Target, a DUF721 domain-containing protein from a Planctomycetota bacterium: MDSSRHGNPVLVREYISRLLHQRGWTRTSEYRAVFSAWERTIPESIAKRSKPVSFRSGRLIVVVSSAPLLDELRCFRSSEFLNLLNSDLGSHPESRNVVVQKLVFKSA

Starting binder, a nanobody numbered sequentially along its chain: QVQLVESGGGLVQPGGSLRLSCAASGFTSSINLMAWFRQAPGKEREGVSWLNIRNGITTYVDSVKDRFTISRHNANNTVYLQMNMLKPEDTAIYYCAAYDRRRRPSGIGSAHYWGQGTQVTVSS

Predicted starting complex, target first:
């Protein structure tokens, strides 16, 4: 007889699922929060020609679909955009602990 | 109406200090970020320092880090920029700026509200 029935396979599966959701949910939550902050705070002319593609370890990577815009964004200090993003993230309870530390612009 | 009025600019020798003030009135709860920008002759206006109104966190561009300090007096909506160890390249018109979280800025360096600016001249 399988003694694993005392461990209740449903409870173990729920525990493992809960653990995976916590780790995935935390990164997905930060990811969604940062991408939403981009859409809320970055000037529309830039947001519609750009796409956040990665947020990891405080580093936000944004691909830009226009070479002239990419050059313009790289020439400007990203501090303004970082402050816009972080001020917006801090104003929402679910993202209050999320901080963007660096912006990197790349060609699409 | 949000209004921003800068003061405290002037002429100073290299290595000197100045303290700029930005008197703010008409603030609403939607104002979430204040900043100092500067524009040197013939150059584009550039951000210098930002202050998050909600949590008091401050940031600076590398060229002024450890020399400039942005701060806020809690009671009167006045934002300051303490500028120490001034260099000729700090010569510019300095602008106080504010951001409103209800709206995106219209472009890079386009905060929603601006003061008239105050001239800082560092002569060598």

All structures and binding outcomes here are computational estimates, and none has been measured.

## Design 1: Y99K

Binder Y99, in CDR3, hydrogen-bonds to target E80 and packs against E80 and L84. If Y99K is introduced, binding is predicted to weaken sharply. No reliable pose emerges. Lysine could pair with the glutamate, but probably cannot replace the ring's broad packing surface.

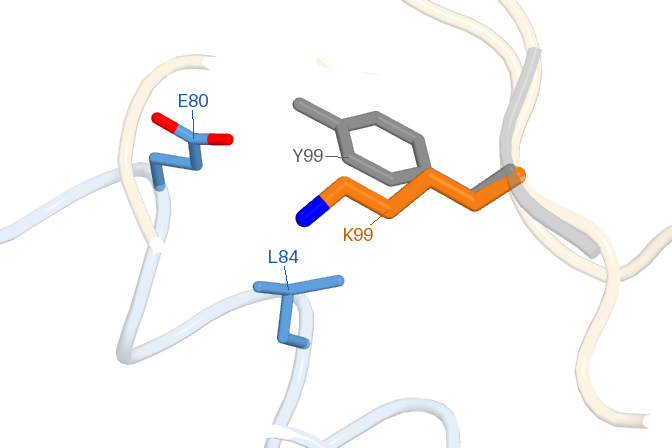
Y99K laid onto the earlier pose near target E80 and L84, with the old side chain gray, the new one orange and target residues blue. Throughout, dashed lines are the polar contacts of just the one model drawn; only those that persist from model to model count as bonds in the text.

## Design 2: N52G and R54G

In CDR2, N52 grazes target S87, while R54 hydrogen-bonds to the target's G90 backbone and lies near its R96. It would seem that N52G with R54G leaves predicted affinity higher, so both are carried forward. G52 lightly touches N83 and S87, and G54 makes no stable contact. Binder N55 gains a bond to the target's N86 backbone, while binder N32 trades a bond to S87 for packing. Relief of repulsion between the arginines may help, though neither mutation is tested alone.

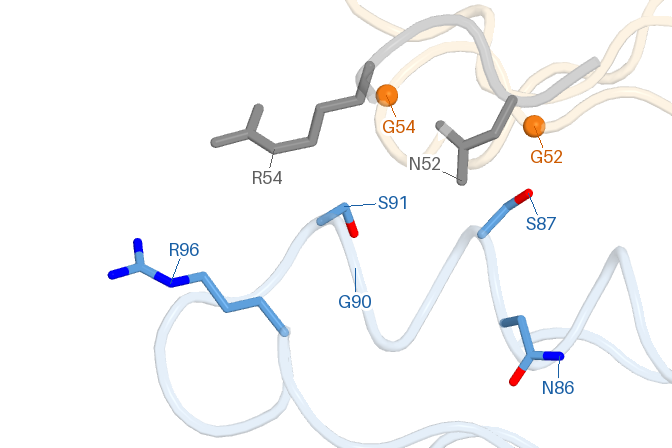
R54G and N52G near target N86, S87, G90, S91 and R96.

## Design 3: L33F, I57N and G109H

L33 in CDR1 packs against target N83 and L84, I57 in CDR2 rests on N86 and V99, and the G109 backbone in CDR3 bonds to E80. For the complex, this triple variant is predicted to be strongly affinity-reducing. It has no dependable pose. Two added rings may crowd the interface and asparagine may pack poorly, but their effects cannot be separated.

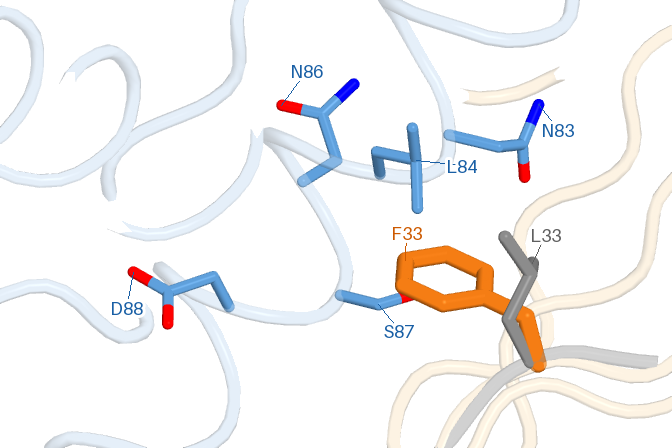
L33F laid onto the earlier pose near target N83, L84 and S87.

## Design 4: R104V, G107R and S110K

Within CDR3, R104 bonds to the target's E39 backbone and lies along T41 to E44. G107 skims target P43 and E80, and S110 skims E80. With all three mutations, predicted binding heads steeply downward. The binder finds no convincing pose. Valine lacks arginine's reach and hydrogen-bond donors, although the two new long side chains could also interfere.

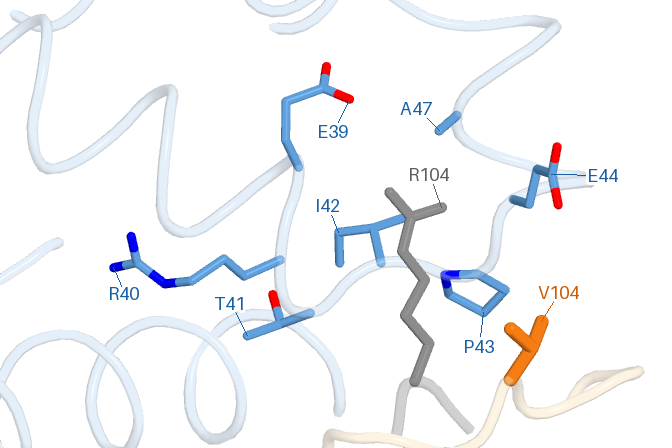
R104V beside target residues E39 to E44.

## Design 5: S106G and G109Y

S106 just reaches target P43, and the G109 backbone bonds to E80. Carrying both mutations, the binder is expected to associate far less readily than the best design so far. G106 makes no lasting contact, and Y109 only brushes target R77. Binder I108 gains a backbone bond to R77, but R104 loses its packing on target T41, I42 and P43. The bulky tyrosine may displace the loop, or the new glycine may loosen it.

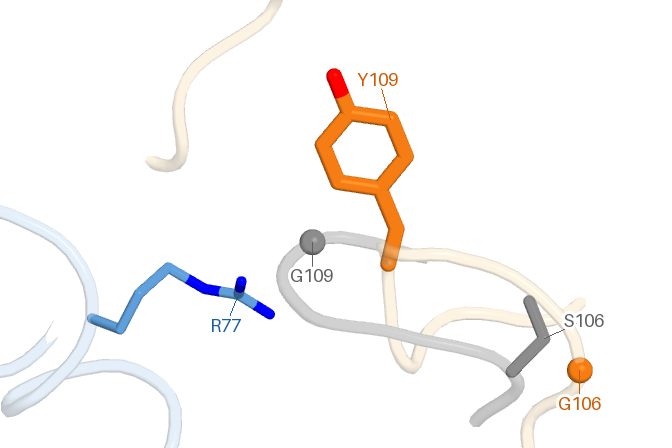
G109Y and S106G near target R77, with the old binder laid onto the new pose.

## Design 6: N32H, G52S and S110T

N32 in CDR1 packs on target S87 and bonds to it through its own backbone. G52 grazes N83 and S87, and S110 grazes E80. If these three mutations are made, modelled binding weakens. H32 and S52 both bond to S87, T110 still grazes E80, and binder R104 gains a salt bridge to target E39. However, binder Y99 lets go of E80, and N55 loses its bond to target N86. The losses apparently outweigh the gains.

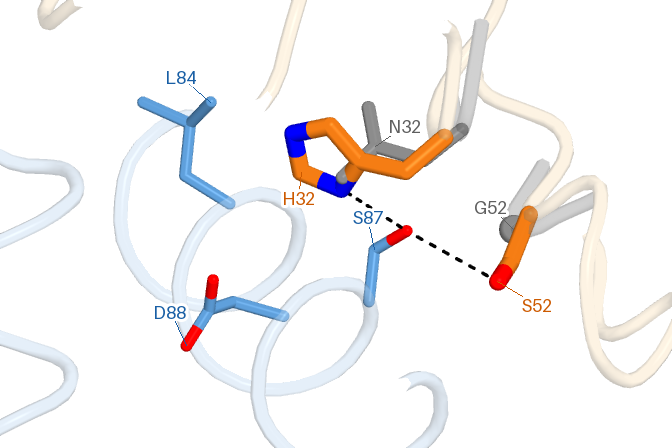
N32H and G52S near target L84, S87 and D88.

## Design 7: I57V

I57 packs against target N86 and V99. It would seem that I57V leaves computed affinity lower. Valine merely brushes target N83, and binder N55 loses its bond to the N86 backbone. The extra carbon of isoleucine probably helps seat CDR2.

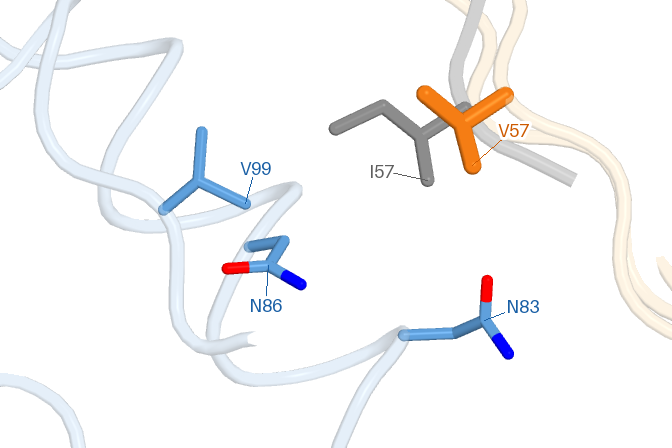
I57V near target N83, N86 and V99.

## Design 8: I108L

I108, in CDR3, packs against target I46, E72 and F81. In the modelled complex, I108L is an affinity-reducing change. Leucine keeps those partners and also touches F76, while binder R104 forms a salt bridge with target E39. These contacts do not explain the decline.

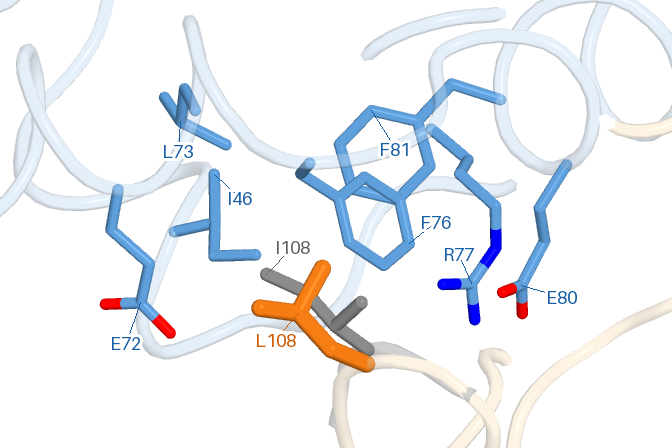
I108L among target I46, E72, F76 and F81.

## Design 9: L33P

L33 rests against target N83 and L84. With L33P, predicted binding moves upward, and the proline is kept. P33 packs on L84 and S87, and the backbones of binder W50 and G52 now bond to N83, although binder T59 and R104 lose some packing. The compact ring may stiffen CDR1 and make room for N83 to meet the CDR2 backbone.

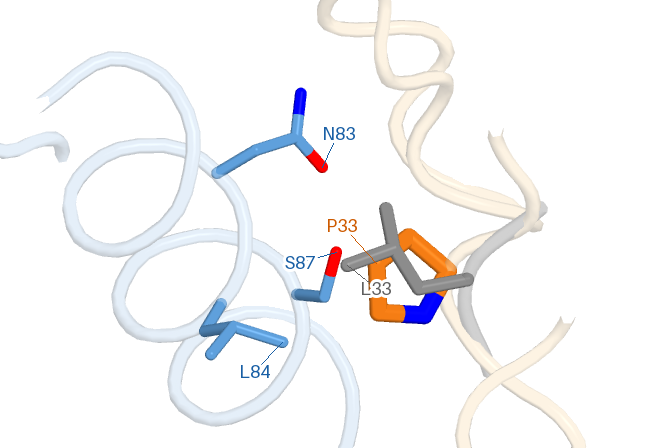
L33P near target N83, L84 and S87.

## Design 10: R101K, I108M and G109A

R101 in CDR3 packs on target S91, I108 contacts I46, E72, F76 and F81, and the G109 backbone bonds to E80. This variant is expected to associate more readily than the best design so far, and all three mutations are retained. K101 has no persistent contact. M108 packs on target S45 and I46, and both the M108 and A109 backbones bond to R77. Binder R104 adds packing on target E39 and T41. CDR3 seems to settle into a better fit, though no single mutation can take the credit.

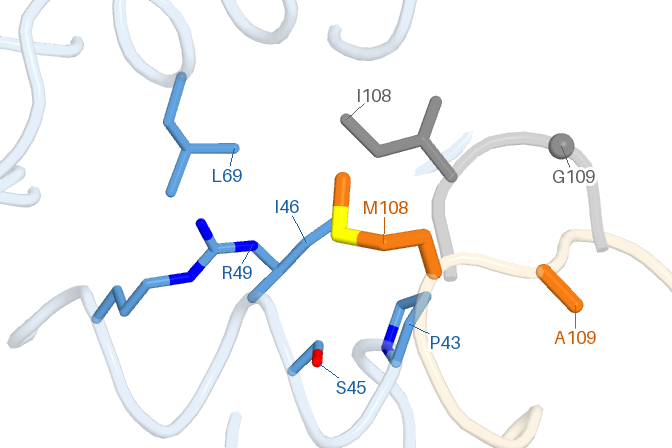
I108M and G109A near target P43, S45 and I46, with the old binder laid onto the new pose.

## Design 11: N32F

N32 now hydrogen-bonds to both the side chain and the backbone of target S87. If N32F is introduced, binding is predicted to weaken. F32 only packs against S87, and binder R104 loses contact with target T41. The likely cost is replacing a hydrogen-bonding amide with a nonpolar ring at a polar site.

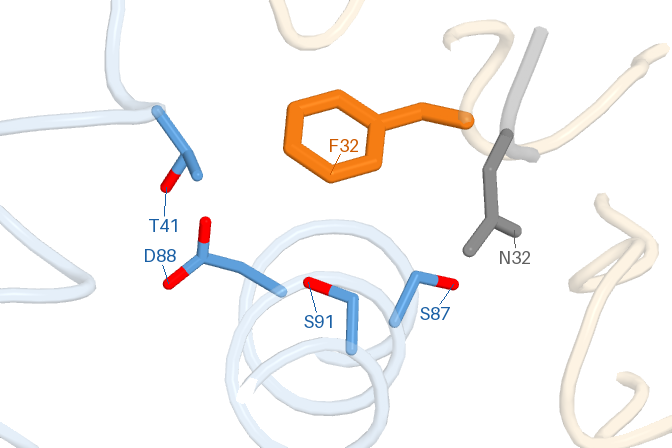
N32F near target S87, D88 and S91.

## Design 12: I57L, Y99M and R104W

I57 packs on target N86 and bonds through its backbone to N83. Y99 holds target E80 and L84. R104 forms a salt bridge with E39 and bonds to the E39 and I42 backbones. It would seem that the three mutations leave predicted affinity much lower. No trustworthy pose remains. Losing the tyrosine hydroxyl and the arginine charge plausibly removes two anchors at once.

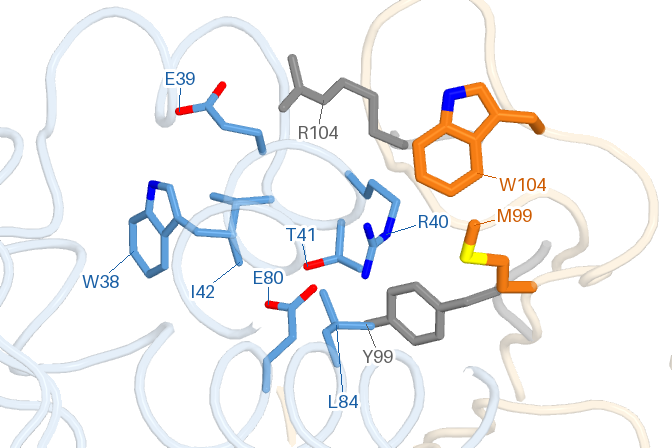
R104W and Y99M laid onto the earlier pose near target E39, I42, E80 and L84.

## Design 13: R104H

Besides its salt bridge and hydrogen bonds, R104 packs along target E39, T41 and E44. For the complex, R104H alone is computed to be strongly affinity-reducing. Histidine makes no stable contact and the pose shifts, breaking the backbone bonds from binder P105 and G107 to target E44 and S45. Shorter and mostly uncharged, it probably cannot hold the loop in place.

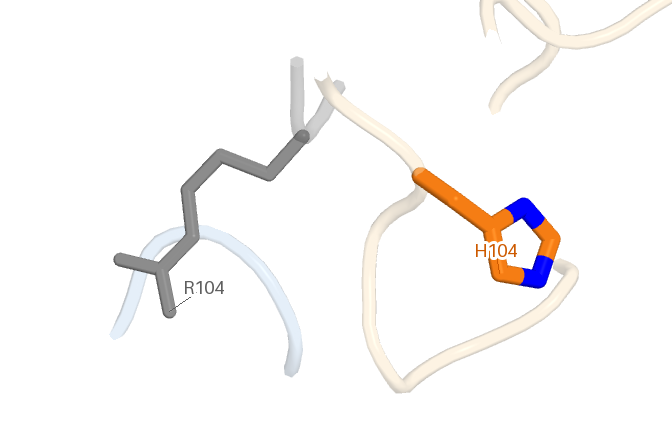
R104H with the old binder laid onto the new pose and no target residue close enough to draw.

## Design 14: G52H and S110Q

The G52 backbone bonds to target N83, and S110 bonds to E80. With both mutations, predicted binding turns sharply downward. H52 engages target S87 instead, and Q110 scarcely reaches E80. Binder N32, N55 and M108 lose bonds to target S87, N86 and R77, respectively. Larger side chains may be pushing closely fitted loops away.

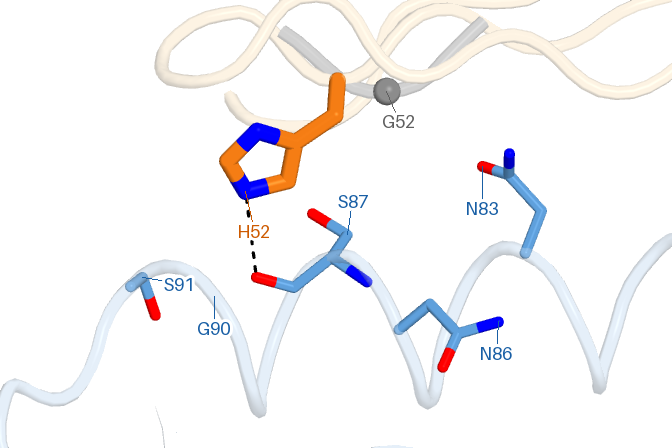
G52H near target N83, N86 and S87.

## Design 15: G107S and M108L

G107 forms a backbone-to-backbone bond with target S45, while M108 packs on S45 and I46 and bonds to R77. The double variant is expected to associate less readily than the best design so far. S107 only skims P43 and S45, L108 has no lasting contact, and binder P105 loses its bond to target E44. This backbone pairing may depend on glycine's flexibility, methionine's unbranched chain, or both.

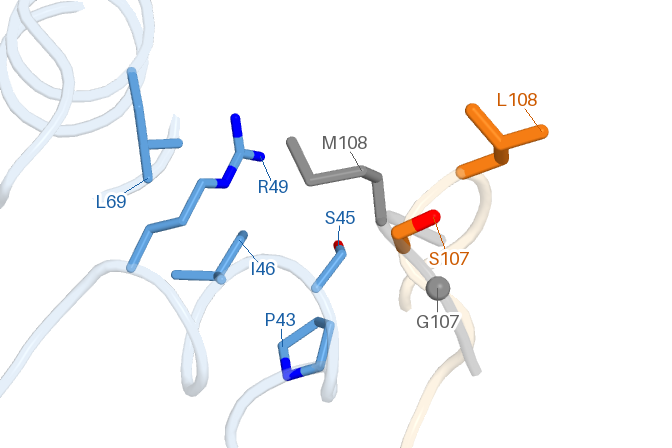
M108L and G107S near target P43, S45 and I46.

## Design 16: G52H, P105V and M108F

G52 bonds to target N83. P105 packs on target P43 and pairs with the E44 backbone, and M108 contacts S45, I46 and R77. If all three are mutated, modelled binding weakens greatly. F108 packs widely, including on target I46, L69, L73 and F81, while V105 touches P43 and L84, and H52 rests on S87. Yet hydrogen bonds to target E44, R77, N83, N86 and S87 disappear, and the binder's own E44 approaches the like-charged target E72. Added nonpolar contact apparently cannot make up for this.

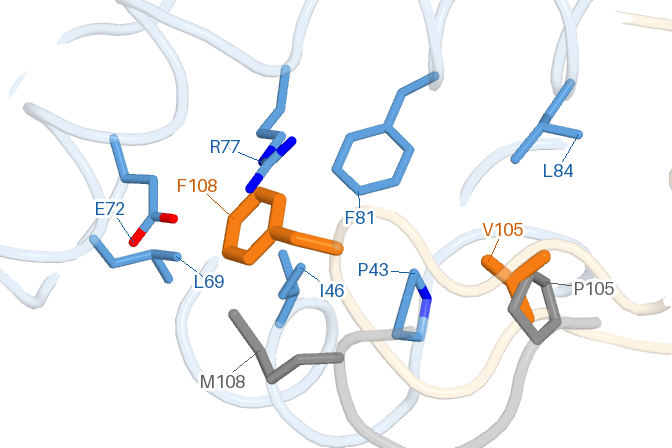
M108F and P105V near target P43, I46, L69 and F81, with the old binder laid onto the new pose.

## What this target wants

The best overall is design 10, which combines L33P, N52G, R54G, R101K, I108M and G109A. It has a confidently modelled interface and is predicted to bind far better than the starting nanobody.

Final sequence: QVQLVESGGGLVQPGGSLRLSCAASGFTSSINPMAWFRQAPGKEREGVSWLGIGNGITTYVDSVKDRFTISRHNANNTVYLQMNMLKPEDTAIYYCAAYDKRRRPSGMASAHYWGQGTQVTVSS

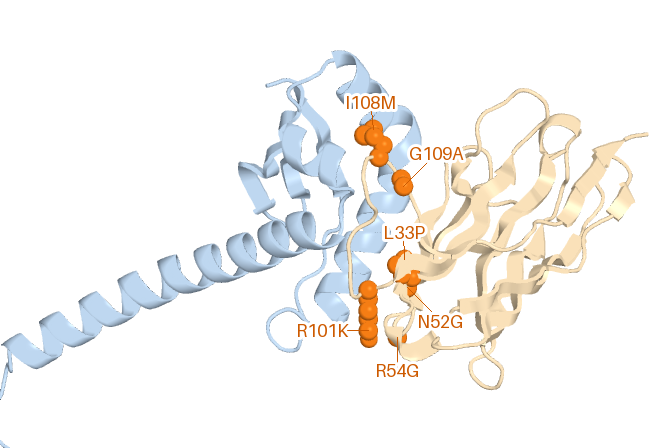
The whole final complex, with the target pale blue, the binder pale orange and side chains that differ from the start as orange spheres.

The predictions favor two anchors in the binder's CDR3: a long, positive arginine at 104 for target E39 and the nearby backbone, and tyrosine at 99 for target E80 and L84. Binder P105 and G107 pair with the target backbone at E44 and S45, and flexible M108 with small A109 and S110 suits the surface around target I46, R77 and E80.

Along the target helix from S79 to S87, the predictions favor polar N32, compact P33, glycine at 52 and isoleucine over valine at 57, supported by the binder's unchanged W50, N55 and T59. They argue against replacing either anchor or putting leucine at 108. Less certainly, since these mutations come in groups, they disfavor a positive charge at 54 and bulky residues at 52 and 109. Overall, they favor preserving the hydrogen-bond network over simply adding contacts.